# Tuning a nanobody against an AlpA family phage regulatory protein

The starting design is a nanobody (VHH) that sets all three CDR loops against a bacterial AlpA family phage regulatory protein. All structures and outcomes here come from a structural model, so they are plausible predictions that remain untested.

Target sequence: MSELRLYRLADIIGDKKQGIKPIIPVGRSSWYRGVQDGRYPKPVMLTKATPAWRSDEIDALIEKVSQESAAQR

Starting nanobody: QVQLVESGGGLVQVGGSLRLSCVVSGSDVSLNFIGWYRQAPGKRREMVADILAEDIIFYAGSVKGRFTISRDNAKKTSYLQMNNVKPEDTGVYYCRLLFGDDYWGQGTQVTVSS

The predicted pose of the binder on its target:
Amino acid sequence: MSELRLYRLADIIGDKKQGIKPIIPVGRSSWYRGVQDGRYPKPVMLTKATPAWRSDEIDALIEKVSQESAAQR
Amino acid sequence: QVQLVESGGGLVQVGGSLRLSCVVSGSDVSLNFIGWYRQAPGKRREMVADILAEDIIFYAGSVKGRFTISRDNAKKTSYLQMNNVKPEDTGVYYCRLLFGDDYWGQGTQVTVSS
Repeated sequence: MSELRLYRLADIIGDKKQGIKPIIPVGRSSWYRGVQDGRYPKPVMLTKATPAWRSDEIDALIEKVSQESAAQR
Repeated sequence: QVQLVESGGGLVQVGGSLRLSCVVSGSDVSLNFIGWYRQAPGKRREMVADILAEDIIFYAGSVKGRFTISRDNAKKTSYLQMNNVKPEDTGVYYCRLLFGDDYWGQGTQVTVSS
């Protein structure tokens, strides 16, 4: 069975300094704008200052974007 | 557990300024994810300004350039500086912690008069 993970921001958008390849290649401000306006999932808070995102919700976001692109072809 | 208390509302003339405060009480709270919302009579609450991480701030288009959100982590306080106020800024202003449980303050009334 697939395990649910929690991603930190760098796991999602990547970090060239740390060698982390992006899953969703957008900038930090663009990511948070999408979260604020509902295009991207809201985080869970690991601590009062530490957001993380459920991997199942990130997977669903990738699927949604893939389906929208396919429908436009 | 977590409480938010807004203050600083009142009557202000068009073109004037007002500073709202939101004191957050509770252990280990972070102001890196806090926002200000407002509600005019008969309308839904709308976002005014959000802090989304330490250095990312969003404003509603109607207040951009006139309002400034800030915070003082030592005092556990967020501020909303309202400059050049307009009649459409009238309403009840609320602060809230973003993401997670639905923590809101009681609101503070701002009334802009001509």

Numbering is sequential along each chain and follows no antibody scheme. CDR2 lies along a target helix, where the binder's L52, A53, I56 and F58 together cover target R28, Y32, R33 and Q36, and binder D55 forms a salt bridge with that R28. In CDR1, S30 rests against target K48 and A49, while F33 meets target Y32, M45 and P51. From CDR3, F99 reaches target V35, K42, P43 and M45.

## Trial 1: S30W

Tryptophan replaces the CDR1 serine that lies against K48 and A49 in a target loop. The substitution is predicted to diminish binding, so the starting design stays. The variant has no reliable placement, which may mean that so large a ring is hard to fit beside this loop.

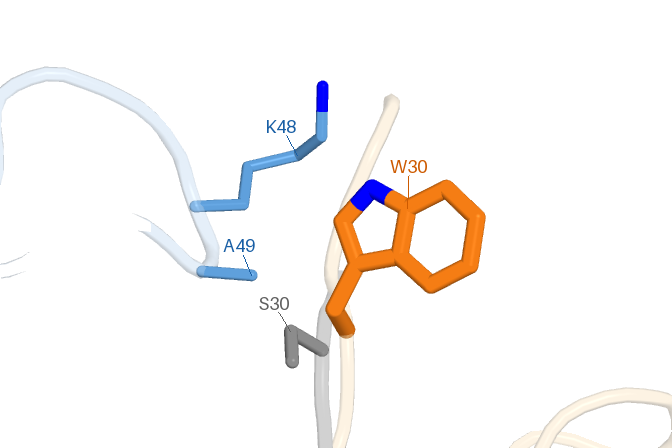
S30W near target K48 and A49, with the old side chain in gray, the new one in orange and target residues in blue. Only one of the repeated predictions is pictured each time, with dashes for its possible hydrogen bonds; some don't hold up in repeat predictions, and the text doesn't count them.

## Trial 2: F58G

Glycine removes the CDR2 ring that covers target R33 and Q36. Predicted binding is about the same, and F58 is retained.

The glycine only grazes target R33, but binder D50 now forms a salt bridge with that arginine, binder L52 leans against it, and binder I56 reaches target S29. Meanwhile, binder F33 and F99 lose target M45, and F99 also loses target K42. These gains and losses plausibly cancel.

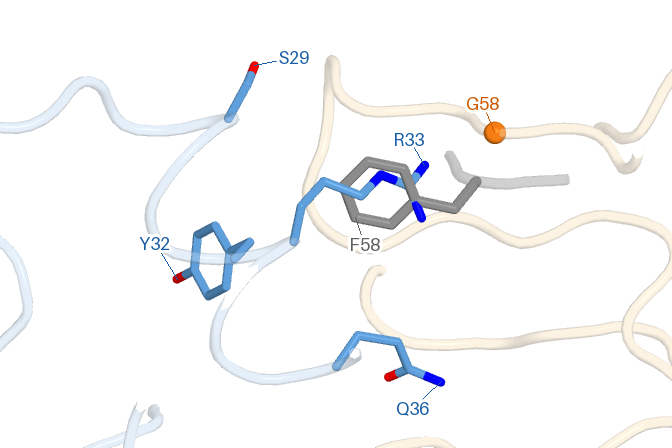
F58G with target S29, Y32, R33 and Q36.

## Trial 3: G100L

Leucine goes into CDR3 in place of a glycine with no consistent target contact. This is predicted to boost binding, and the variant becomes the best design so far.

L100 sits against target M45 and K48, and binder L97 also picks up K48, although binder L52 loses target Q36. Methionine and the hydrocarbon stem of lysine both suit a leucine, so extra buried nonpolar surface is the likely benefit.

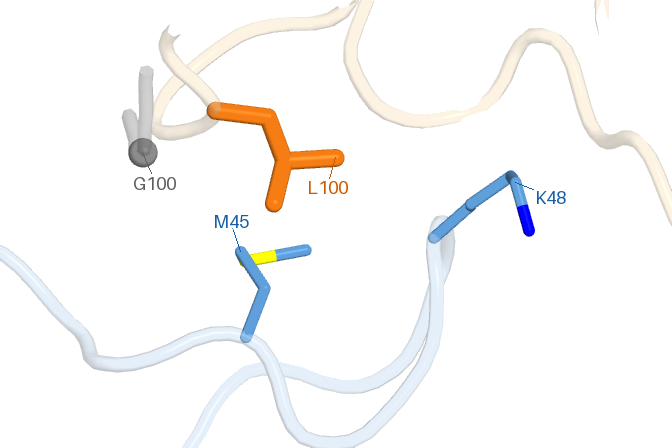
G100L with target M45 and K48.

## Trial 4: S30I

With L100 in place, binder S30 only brushes target A49, and here it becomes isoleucine. Binding is expected to be essentially unchanged, so serine stays. Isoleucine makes the same glancing contact, apparently burying too little of itself to matter.

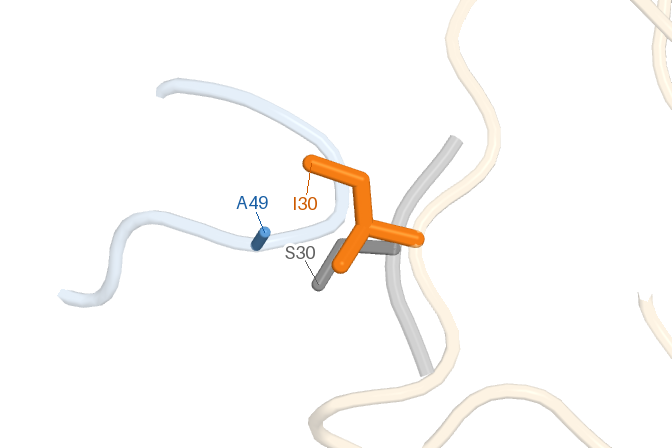
S30I beside target A49.

## Trial 5: F33S

Binder F33, now in contact with target Y32, M45, A49 and P51, is cut down to serine. The change is predicted to diminish binding sharply and is dropped. The nanobody no longer settles into a dependable pose, probably because a small polar group cannot fill the largely nonpolar space between the target's helix and strands.

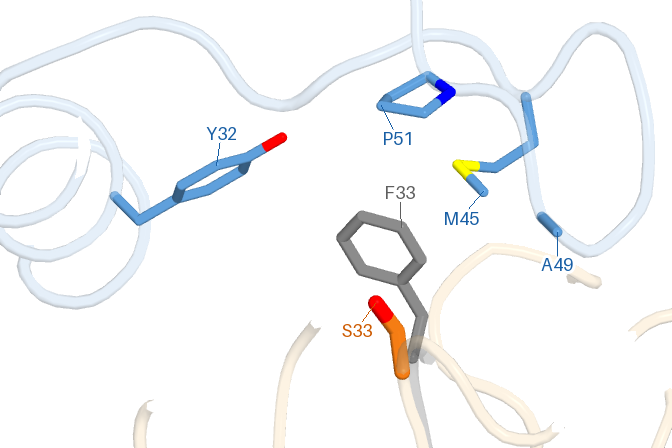
F33S laid onto the earlier design's pose, with target Y32, M45, A49 and P51.

## Trial 6: F99Y

Tyrosine adds a hydroxyl to the CDR3 ring lodged among target V35, K42, P43 and M45. This is predicted to diminish binding greatly, and F99 stays. The resulting pose is too uncertain to show why, but the site may lack either room or a hydrogen-bond partner for the hydroxyl.

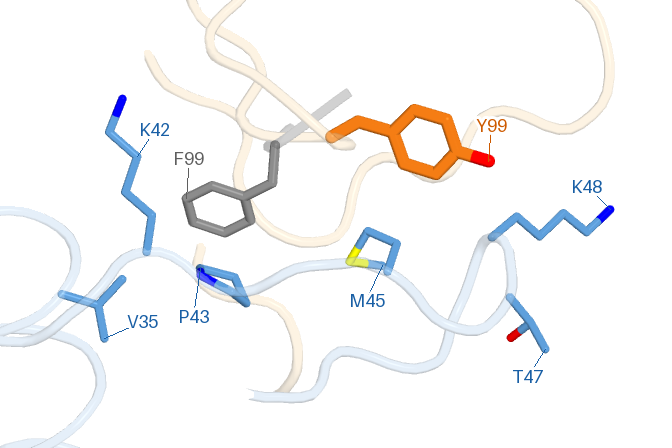
F99Y with target V35, K42, P43, M45, T47 and K48.

## Trial 7: L52A

The CDR2 leucine resting on target Y32 is shortened to alanine. Modelled binding is much diminished, so leucine is kept. No trustworthy arrangement emerges for the variant. A methyl group presumably falls short of the tyrosine, and may also give the neighboring binder residues less support.

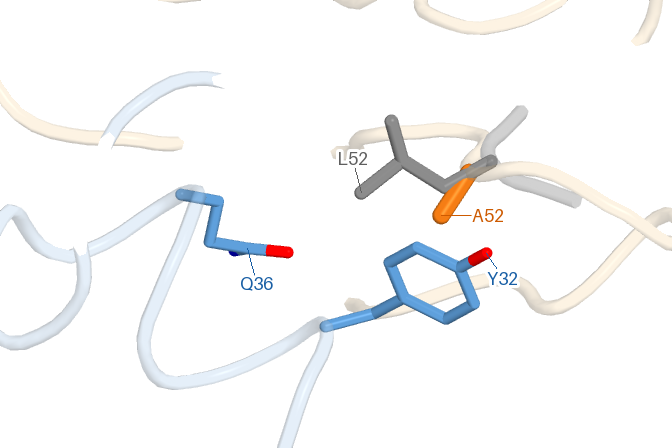
L52A with target Y32 and Q36.

## Trial 8: V29D

Aspartate replaces a CDR1 valine that has no lasting contact with the target. The substitution is predicted to boost binding and joins G100L in the best design so far.

D29 lies against target K48 and hydrogen-bonds to its backbone. That bond could help secure CDR1 to the target loop, though removing valine might itself let CDR1 sit more comfortably.

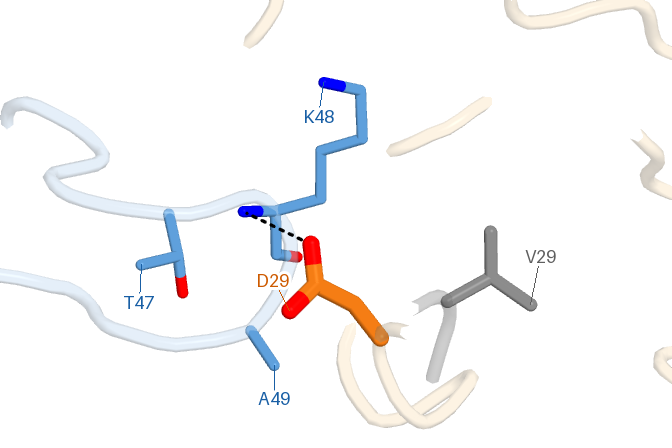
V29D with target T47, K48 and A49.

## Trial 9: A53D

In CDR2, the alanine touching target Y32 becomes aspartate. A boost in binding is predicted, and the best design so far is now V29D+A53D+G100L.

D53 keeps the contact with Y32, forms a salt bridge with target R28, and hydrogen-bonds to that arginine through its own backbone. The broad guanidinium group can serve several partners, so another carboxylate near binder D55 probably complements it well.

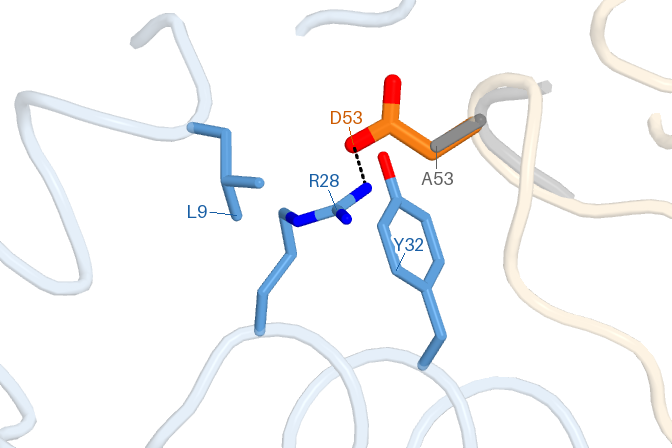
A53D with target L9, R28 and Y32.

## Trial 10: F99E

Glutamate takes the place of the CDR3 phenylalanine that meets target V35, K42, P43 and M45. It is predicted to diminish binding severely and is not carried forward. The nanobody cannot be placed with confidence. Any attraction to target K42 seems insufficient to pay for losing the ring and bringing a charge into nonpolar surroundings.

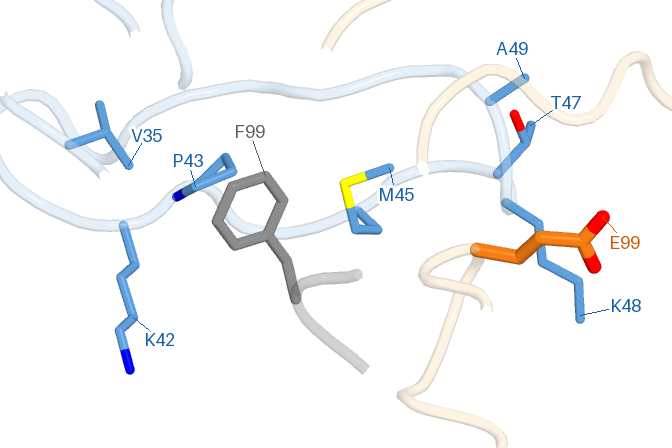
F99E laid onto the earlier design's pose, with target V35, K42, P43, M45, T47, K48 and A49.

## Trial 11: F33I

The CDR1 ring spanning target Y32, M45, A49 and P51 is exchanged for isoleucine. Predicted binding diminishes steeply, and F33 remains. The complex has no well-defined pose. Nonpolar character alone appears insufficient here, perhaps because isoleucine is shorter than phenylalanine and branches close to the backbone.

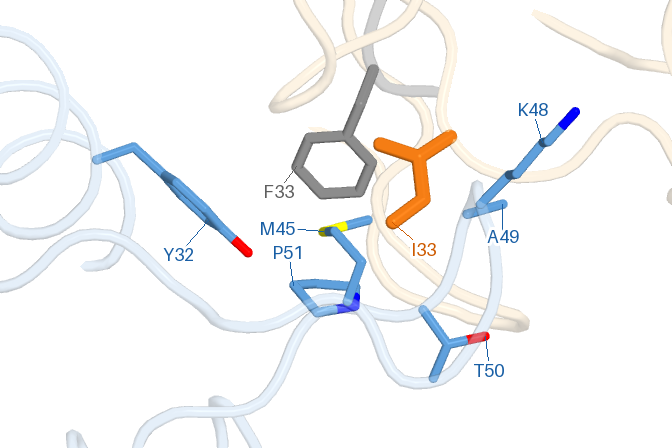
F33I with target Y32, M45, K48, A49, T50 and P51.

## Trial 12: S30Q

Glutamine replaces the CDR1 serine that skims target A49. There is no appreciable change in predicted binding, and S30 is kept. The longer side chain still only grazes A49. This looks like a rim position that accepts medium-sized residues, polar or not, although tryptophan fares worse in the starting design.

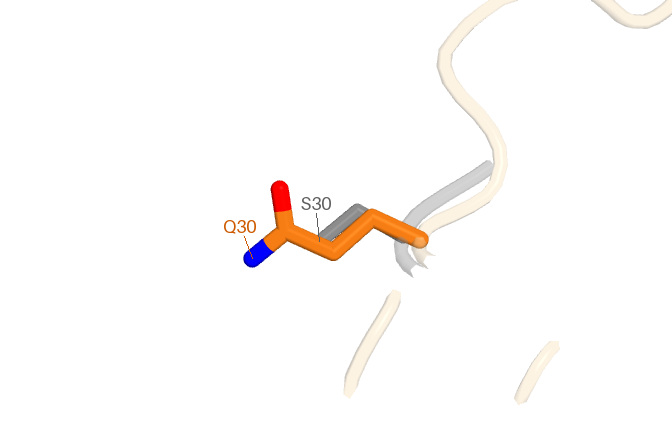
S30Q, with no target residue close enough to be drawn.

## Trial 13: F33L

Leucine now stands in for binder F33, which contacts target Y32, M45, A49 and P51. It is predicted to diminish binding, though less drastically than serine or isoleucine, and is set aside.

L33 holds on to target A49 and P51 but misses Y32 and M45. Elsewhere, binder D29 loses its packing against target K48, binder D53 its backbone hydrogen bond to target R28, and binder F99 its contact with target K42. Leucine seems to mimic only part of the ring, whose full reach may help seat all three loops.

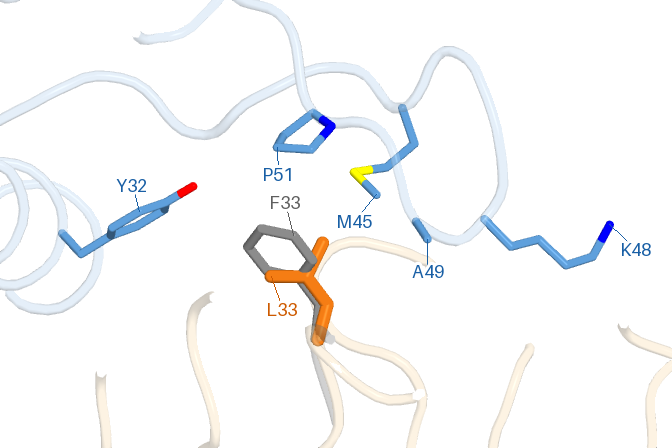
F33L with target Y32, M45, K48, A49 and P51.

## Trial 14: D29G

Binder D29, which bonds to the backbone of target K48 and now lies against both K48 and A49, becomes glycine. Computed binding holds roughly level, so D29 stays.

Glycine makes no persistent contact, but binder D28 gains a salt bridge with target K48, and binder S30 settles against K48 and A49. The neighbors seem to compensate, suggesting that the earlier gain depends less on aspartate itself than on CDR1 engaging this loop once valine is gone.

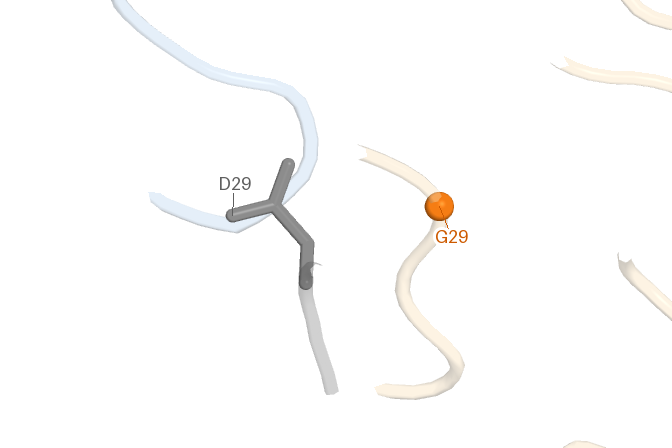
D29G with the old binder laid onto the new pose and no target residue close enough to be drawn.

## Trial 15: D50G

Glycine replaces the CDR2 aspartate that, in the best design so far, hydrogen-bonds to target Q36. This is predicted to diminish binding, and D50 is retained. The hydrogen bond disappears, and binder F58 loses touch with target Y32 and R33. The aspartate may therefore also help hold this side of CDR2 against the helix.

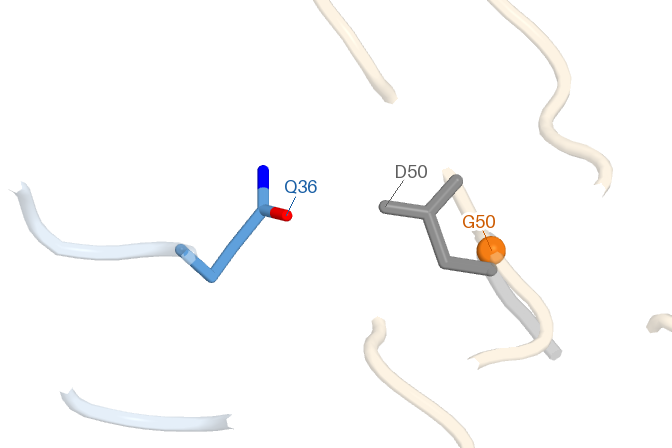
D50G beside target Q36.

## Trial 16: F58L

Binder F58, currently against target Y32, R33 and Q36, is changed to leucine. Predicted binding scarcely moves, and phenylalanine stays. L58 keeps target R33 and Q36 but gives up Y32, while binder F99 gains a contact with Q36. Together with the earlier glycine result, this suggests that the ring at binder position 58 is dispensable.

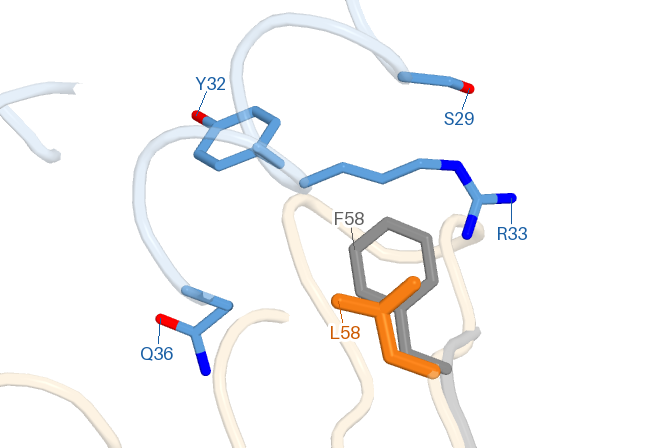
F58L with target S29, Y32, R33 and Q36.

## Trial 17: D53M

Methionine replaces binder D53, which touches target Y32 and holds target R28 by a salt bridge and a backbone hydrogen bond. The substitution is predicted to diminish binding markedly, so aspartate is kept.

M53 still lies against both target residues, but the salt bridge and hydrogen bond are gone. As with the original alanine, nonpolar contact seems a poor substitute for pairing with the arginine's charge.

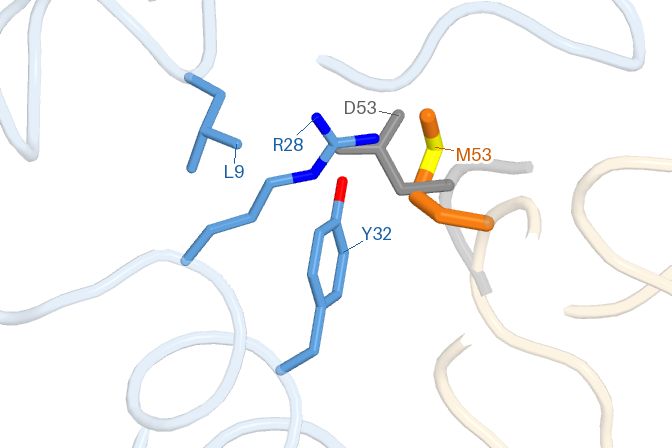
D53M with target L9, R28 and Y32.

## Trial 18: F99K

Lysine replaces the CDR3 ring set among target V35, K42, P43 and M45. Binding is predicted to diminish heavily, and F99 stays. No convincing pose is found. Repulsion from target K42 could contribute, but since tyrosine and glutamate also fare badly, the simpler inference is that this site disfavors polar groups.

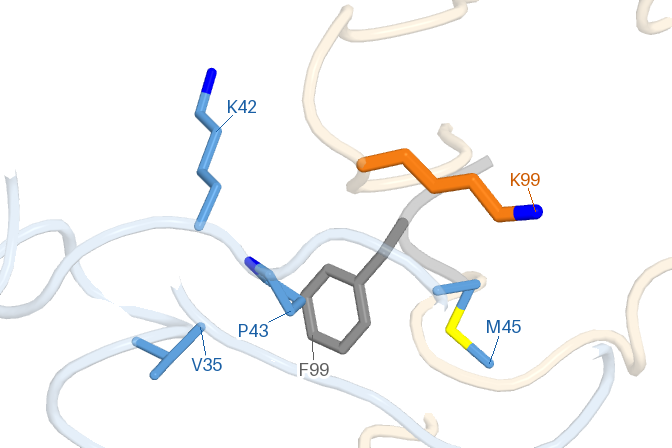
F99K with target V35, K42, P43 and M45.

## The final design and what the target favors

The best design overall is V29D+A53D+G100L. Together these substitutions are predicted to boost binding greatly over the start, with moderate confidence in the modelled interface.

Final nanobody: QVQLVESGGGLVQVGGSLRLSCVVSGSDDSLNFIGWYRQAPGKRREMVADILDEDIIFYAGSVKGRFTISRDNAKKTSYLQMNNVKPEDTGVYYCRLLFLDDYWGQGTQVTVSS

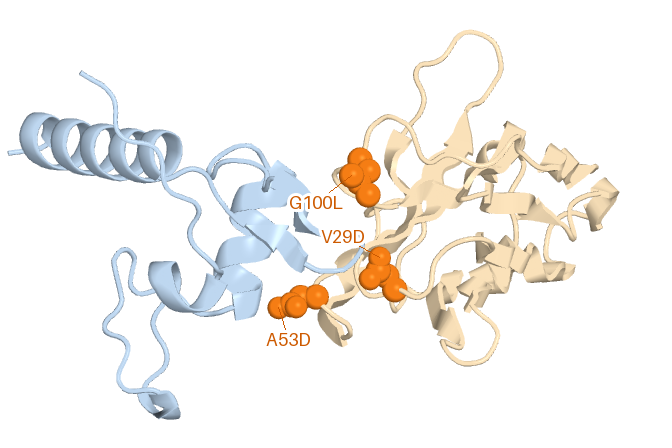
The whole final complex, with the target in pale blue, the binder in pale orange and the side chains of V29D+A53D+G100L as orange spheres.

The predictions favor a nonpolar core built on two binder phenylalanines: F33 against target Y32, M45, A49 and P51, and F99 against target V35, K42, P43 and M45. Leucines complete it, with binder L52 on target Y32 and binder L100 on target M45 and K48.

Around that core, they favor aspartate at binder position 53, joining D55 opposite target R28, and at binder position 50, facing target Q36. Binder position 29 does about equally well with aspartate or glycine, each of which leaves CDR1 engaged with target K48. In the final design, that lysine also touches binder V2, L97 and Y103. Binder positions 30 and 58 offer some freedom, but no gain among the residues tried.

The changes to avoid in the binder, by these predictions, are a hydroxyl or charge at 99, loss of the ring at 33, truncation at 50 or 52, methionine in place of the acid at 53, and a residue as bulky as tryptophan at 30.